Student: The target is the RNA-binding protein KhpA from Candidatus Levybacteria: MKDKLVTLVKSIVEQEDKVEVEESSEGGVVNLTIKVDPEEIGKVIGKGGKVIKSLRNVMKIAAMKQNIKVFVNLAENPQ

The starting nanobody is: EVQLQESGGGLVQAGGSLRLSCAASGSTSDYLDWGWYRQAPGKQREVVAVILSGGGTNYVDSVKGRFTISRDNAKNTVYLQMNSLKPEDTAVYYCNVEYAGPFQWDEWGKGTLVTVSS

Folding the sequences together gives this model.
């Protein structure tokens, strides 16, 4: 799951070298956390959240084939 | 905050049909992704069908052509029409709703038992 999401996110951003996806499993859910250059977070969200919603839809369909439940979120900004 | 109530389970002979319903109550988002899952005794819970907030549906191969997921947004209710039932479909069926907002999280129903006799 993680490698597919990395590939999708790299197709959206300019700074591909800063793309990371962290994967963890909790409560029967695989959580994928996207990390990108902070200046490019808006590209991954997209207008009206359309880009992140599309990423979630693609990942959900792919995960279904493996009987995996997946969540996709962006990492919080450093504080 | 969201409570899910499944109904429509029961005992049915092979080749028969059942329709499951799952109603959501409490605080809800306008954009929900729904799914039906099942767990047979001694087995891992498995996905059966999903319906996305945009209306797109997807099924596991073992139920394609036999099961249909649908929803009524006005009633916050999702359905699973199960036709041509097989003994292998025997399981507890769970409704799941996912929030497609800034953060993803989900809620599970308590399950409804479907038993398919040969």
């Amino acid at each position: 799951m993680k490698d597919k999401l990395v590939t999708l996110v790299k197709s959206i951003v300019e700074q591909e070298d800063k793309v990371e996806v962290e994967e963890s499993s909790e409560g029967g859910v695989v959580n994928l956390t996207i990390k990108v250059d902070p200046e490019e977070i808006g590209k991954v969200i997209g207008k009206g959240g359309k880009v992140i919603k599309s990423l979630r839809n693609v990942m959900k369909i792919a995960a279904m084939k493996q009987n995996i439940k997946v969540f996709v979120n962006l990492a919080e900004n450093p504080q | 905050e969201v409570q899910l109530q499944e109904s429509g389970g029961g005992l049915v002979q092979a080749g028969g049909s059942l329709r499951l319903s799952c109603a959501a109550s409490g605080s809800t988002s306008d954009y929900l992704d729904w799914g039906w899952y099942r767990q047979a005794p001694g087995k891992q819970r498995e996905v059966v069908a999903v319906i996305l907030s945009g209306g797109g549906t997807n099924y596991v191969d073992s139920v394609k052509g036999r099961f249909t997921i649908s929803r009524d947004n006005a009633k916050n209710t999702v359905y699973l029409q199960m036709n041509s039932l097989k003994p292998e479909d025997t399981a507890v069926y769970y409704c799941n709703v996912e929030y497609a907002g800034p953060f993803q999280w989900d809620e599970w129903g308590k399950g409804t038992l479907v038993t398919v006799s040969s």

Tutor: All structures and binding outcomes here are computed, so experiments might show something different.

Student: Binder Val50 rests against target Met64. Would a V50N mutant lose grip?

Tutor: No, its predicted grip stays about the same. Asn50 only grazes target Lys60 and Met64, while binder Gln104 gains a hydrogen bond to target Arg56. The valine's packing seems dispensable. The start remains our reference, the best design so far.

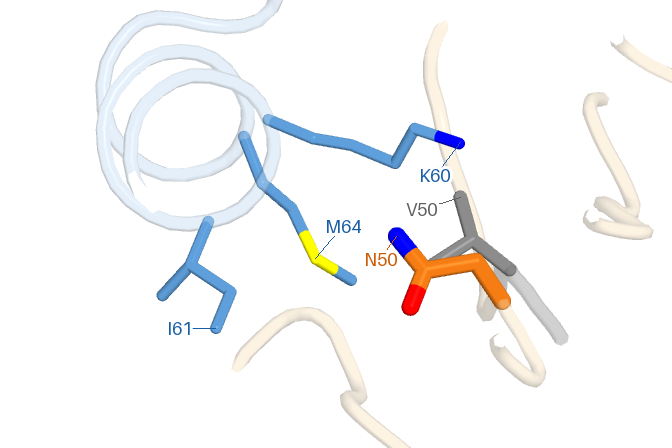
V50N is shown near target Lys60 and Met64, with the old side chain gray, the new one orange and target residues blue. Only one of the repeated predictions is pictured each time, with dashes for its possible hydrogen bonds; only those that persist from model to model count as bonds in the text.

Student: Binder Asn58 contacts target Ile61 and Met64. Binder Glu98 and Asp106 form salt bridges with target Lys69, Glu98 also with Lys60, while binder Ala100 has no steady partner. Is N58S/E98D/A100K/D106G an upgrade?

Tutor: No, a large predicted downgrade, with no reliable pose. Shortening one acid, removing another and adding lysine probably suits this positive surface poorly.

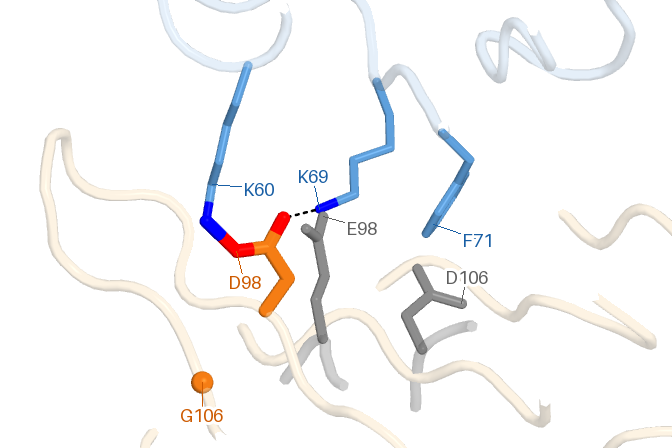
E98D and D106G are shown with target Lys60, Lys69 and Phe71.

Student: Binder Gln104 lies against target Arg56 and Phe71 and hydrogen-bonds with Val72 and Asn73. With Q104E as the only difference, would binding stay the same?

Tutor: No, predicted binding decreases, and the placement becomes uncertain. Glutamine can donate a hydrogen bond to the target's Val72 backbone; glutamate cannot, which may explain the loss.

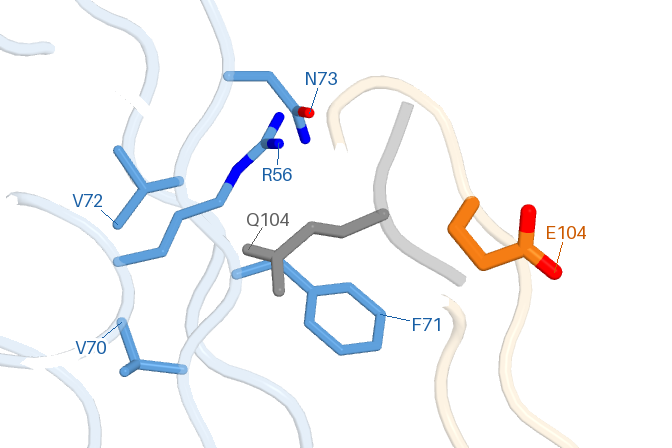
Q104E is overlaid on the reference pose near target Arg56, Phe71 and Val72.

Student: V50E/Y59F/P102I/D106E alters binder Val50 and Asp106, plus Tyr59, which grazes target Met64, and Pro102, which grazes target Arg56 and Asn73. Is the target held more firmly?

Tutor: No, less firmly in the prediction, without a dependable pose. Charge beside target Met64, or a longer acid at Lys69, could be responsible.

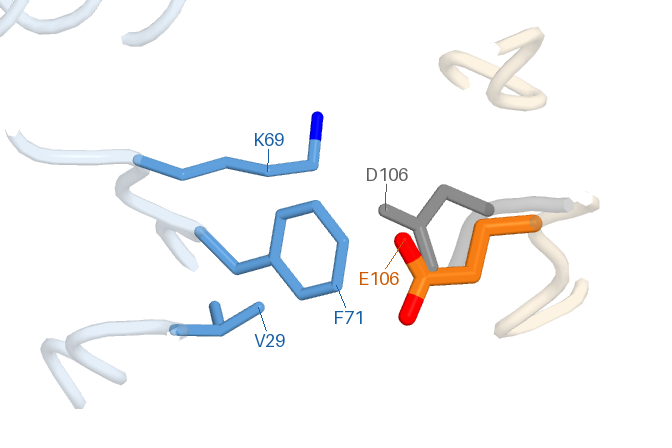
D106E is overlaid on the reference pose near target Lys69 and Phe71.

Student: Binder Asp33 forms a salt bridge with target Lys60, and binder Asn96 hydrogen-bonds to target Lys69. Is binding impaired by D33Y/N96Q?

Tutor: Yes, predicted binding is severely impaired, and no clear arrangement emerges. Both lysines may need short polar partners, though neither replacement is tested alone.

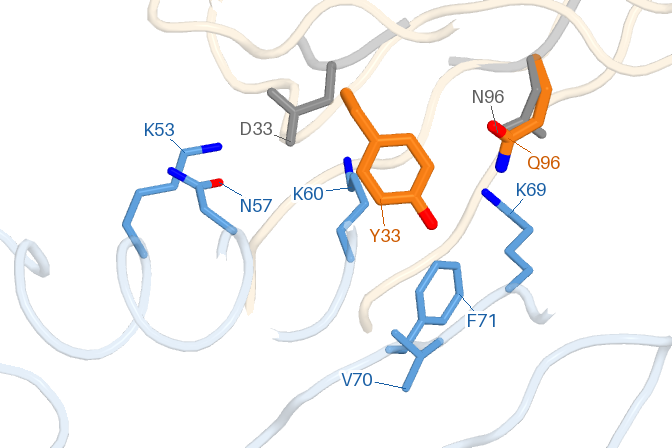
D33Y and N96Q are overlaid on the reference pose near target Lys60 and Lys69.

Student: N58L/N96L/P102Y/D106W changes binder residues beside target Met64 and Arg56, plus two partners of Lys69. Keep or toss?

Tutor: Toss; modelled binding worsens and the pose is unresolved. Leucine and tryptophan probably cannot replace the polar bonds to target Lys69.

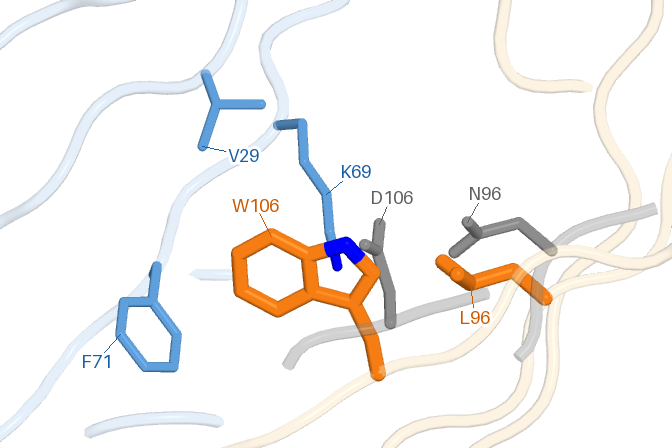
D106W and N96L are shown with target Lys69 and Phe71.

Student: Binder Asp106 touches target Phe71 as well as pairing with Lys69. Would D106G alone loosen the grip?

Tutor: Yes, the expected grip loosens, with no trustworthy placement. Glycine offers neither charge nor side-chain packing, and may also make the loop floppier.

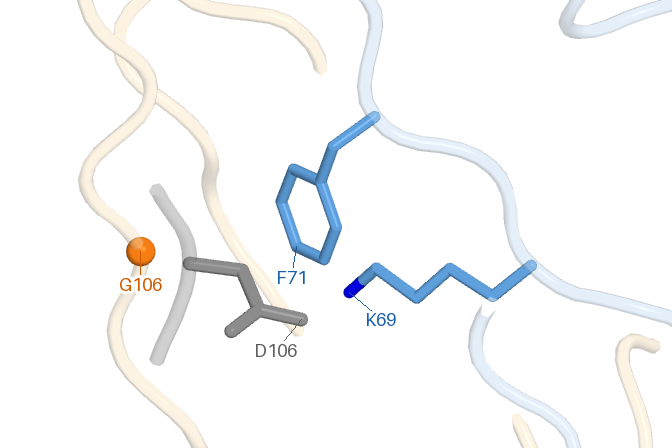
D106G is shown with target Lys69 and Phe71.

Student: Binder Phe103 only brushes target Arg56 and Asn73. Is F103T an upgrade?

Tutor: Yes, a predicted upgrade, and it becomes the reference. Thr103 brushes the same residues, while binder Ala100 gains a backbone hydrogen bond to target Arg56. Threonine's own contacts don't explain the gain; perhaps this loop, CDR3, settles differently.

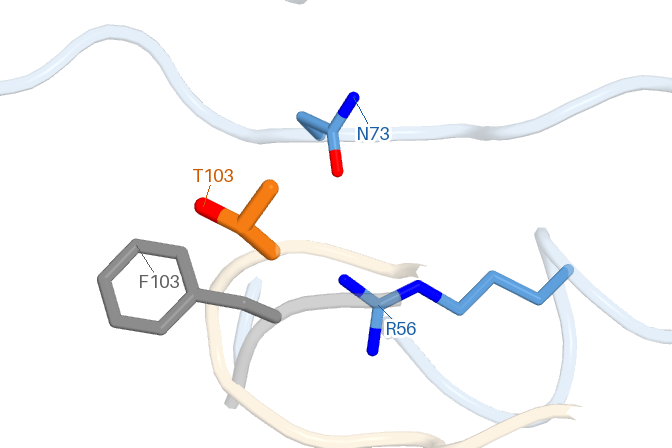
F103T is shown with target Arg56 and Asn73.

Student: Binder Asn58 sits against target Ile61 and Met64, and binder Pro102 now has a backbone hydrogen bond to target Arg56. Would N58Y/P102Y leave binding unchanged?

Tutor: No, computed binding decreases. The nanobody docks differently, with Tyr58 against target Gly46, Lys47 and Gly48, and Tyr102 against target Val29 and Lys69. One or both rings may fit the original arrangement poorly.

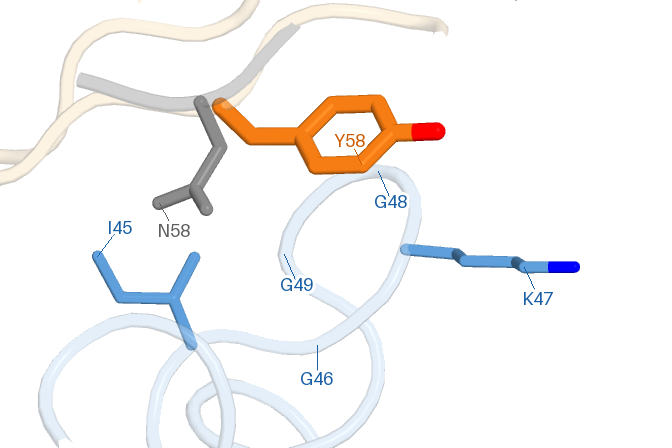
N58Y is shown near target Gly46, Lys47 and Gly48, with the old binder overlaid on the new pose.

Student: T28S/P102L replaces that same proline and binder Thr28, which has no steady contact. I'm curious whether it holds the target more firmly.

Tutor: Yes, more firmly by prediction, so both replacements join the reference. Leu102 keeps the bond to target Arg56, nestles against Leu74 and Glu76, and pairs backbone to backbone with Leu74. Unlike proline, leucine has a backbone NH to donate, which probably helps.

Binder Tyr37 gains a hydrogen bond to target Lys69, and binder Thr103 settles against target Asn73. The binder's Ala100 loses its bond, and its Ser28 has no steady contact.

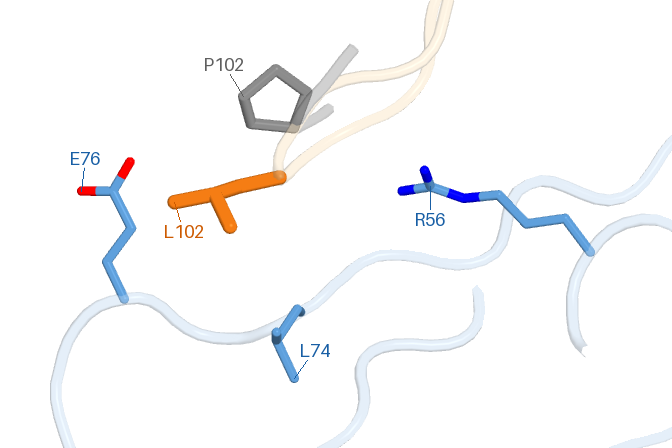
P102L is shown with target Arg56, Leu74 and Glu76.

Student: Binder Tyr59 skims target Met64, and binder Leu102 holds target Leu74. Does Y59H/L102P impair binding?

Tutor: Yes, predicted binding is impaired. His59 has no steady contact, and Pro102 loses target Leu74 and Glu76. The new contacts of binder Tyr37 and Thr103 vanish too. With binder Ser28 still present, this points to leucine as the earlier benefit, although Y59H clouds the comparison.

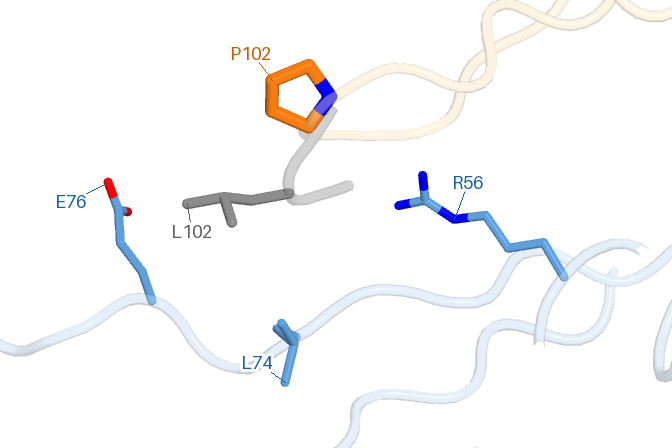
L102P is shown with target Arg56, Leu74 and Glu76.

Student: Binder Asp33 now pairs with target Lys53 and Lys60, and binder Leu52 contacts target Asn57 and Lys60. D33E/L52Y/L102W/T103A changes both, plus the residues against target Leu74 and Asn73. Keep or toss?

Tutor: Toss; modelled binding worsens sharply, leaving no convincing pose. Two bulky rings may crowd the interface, but no single replacement can be blamed.

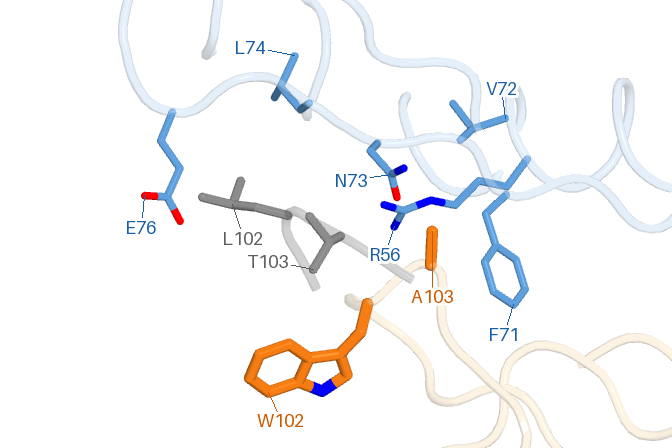
L102W and T103A are overlaid on the reference pose near target Arg56, Asn73 and Leu74.

Student: Binder Asn96 and Asp106 both engage target Lys69. Would N96W/D106Q lose grip?

Tutor: Yes, its predicted grip loosens greatly, and its position is unclear. Adding bulk while removing charge plausibly disrupts the polar cluster around that lysine.

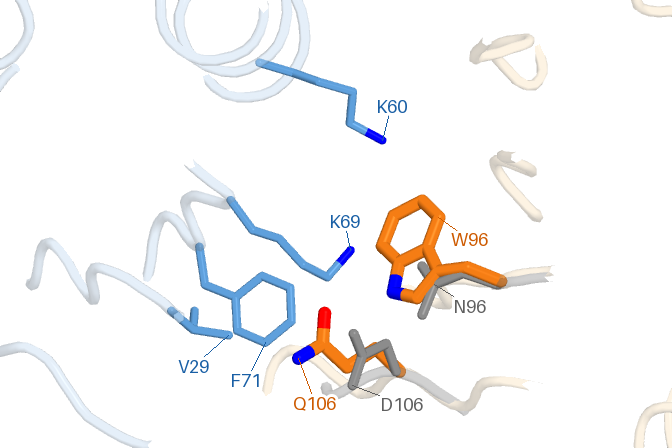
D106Q and N96W are overlaid on the reference pose near target Lys69 and Phe71.

Student: Binder Leu102 and Gln104 bond to the target's backbone at Leu74 and Val72. Is L102F/Q104E an upgrade?

Tutor: No, a steep computed downgrade, with no settled pose. Q104E is already unfavorable alone, so it probably contributes; phenylalanine's share is unknown.

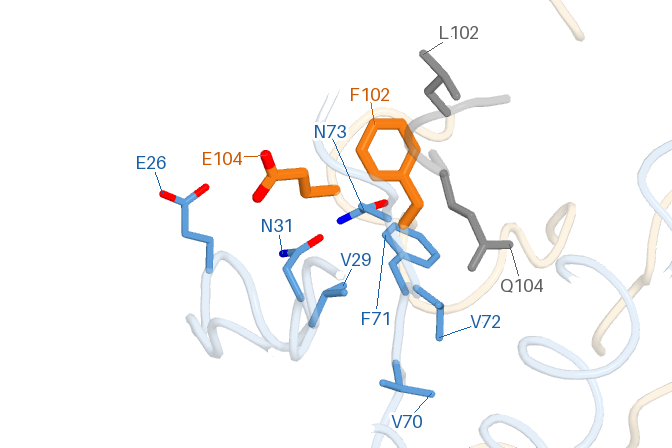
L102F and Q104E are overlaid on the reference pose near target Phe71, Val72 and Asn73.

Student: Binder Trp34 lacks steady contacts, and binder Asn58 meets target Ile61 and Met64. Binder Ala100 and Trp105 graze target Arg56 and Phe71, respectively. With only W34K/N58E/A100D/W105Y changed, would binding stay the same?

Tutor: No, predicted binding increases, making this the reference. Asp100 forms a salt bridge with target Lys53, which loses its hydrogen bond to binder Ser53. The other three positions keep their previous contacts, or lack of them. The new charge pair is a plausible cause, but it isn't isolated.

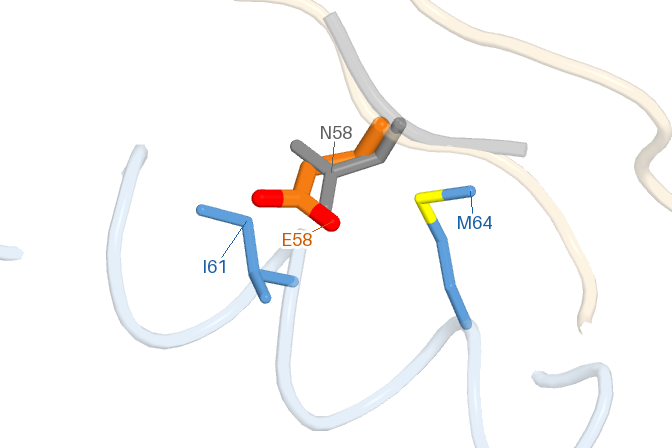
N58E is shown with target Ile61 and Met64.

Student: Binder Asp33 and Asp100 share target Lys53, binder Val50 contacts target Lys60 and Met64, and binder Gly101 bonds through its backbone to target Arg56. Does D33Y/V50Y/D100T/G101E hold the target more firmly?

Tutor: No, far less firmly in the prediction, with no credible placement. Removing two salt-bridging acids probably hurts, and replacing glycine may strain the loop.

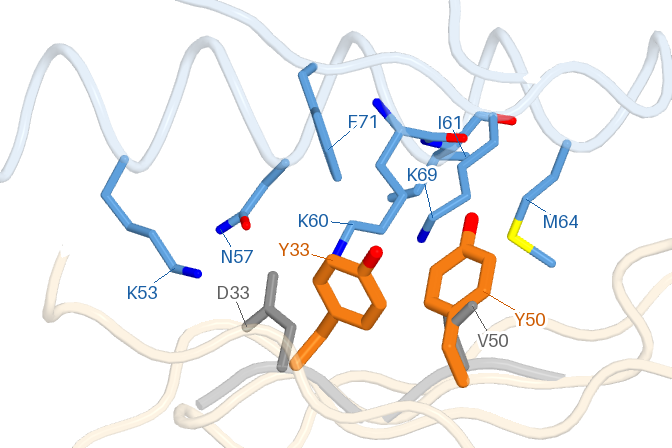
D33Y and V50Y are overlaid on the reference pose near target Lys53, Lys60 and Met64.

Student: Which design is best overall?

Tutor: The one carrying T28S, W34K, N58E, A100D, P102L, F103T and W105Y. Its predicted binding is far better than the start's, with moderate confidence in the interface. Its sequence is: EVQLQESGGGLVQAGGSLRLSCAASGSSSDYLDKGWYRQAPGKQREVVAVILSGGGTEYVDSVKGRFTISRDNAKNTVYLQMNSLKPEDTAVYYCNVEYDGLTQYDEWGKGTLVTVSS

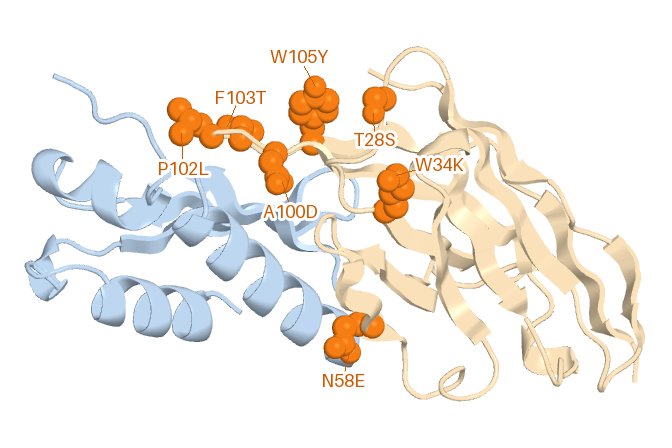
The final complex is shown with the target pale blue, the binder pale orange and side chains differing from the start as orange spheres.

Student: What does this target want from a binder?

Tutor: The predictions favor acids facing its lysines: binder Asp33, Glu98, Asp100 and Asp106 against target Lys53, Lys60 and Lys69, supported by hydrogen bonds from binder Tyr37 and Asn96. Along the target's strand from Phe71 to Leu74, they favor hydrogen-bond donors with modest packing, supplied by binder Gln104 and Leu102, with threonine preferred to phenylalanine between them. Binder Val47, Val50 and Leu52 cover the target's helix from Asn57 to Met64, though position 50 tolerates asparagine.

On the binder, the clearest things to avoid are glutamate at 104 and glycine at 106. Combined mutants also argue, less directly, against proline at 102 and bulky aromatics at 33, 50, 52, 58 and 96.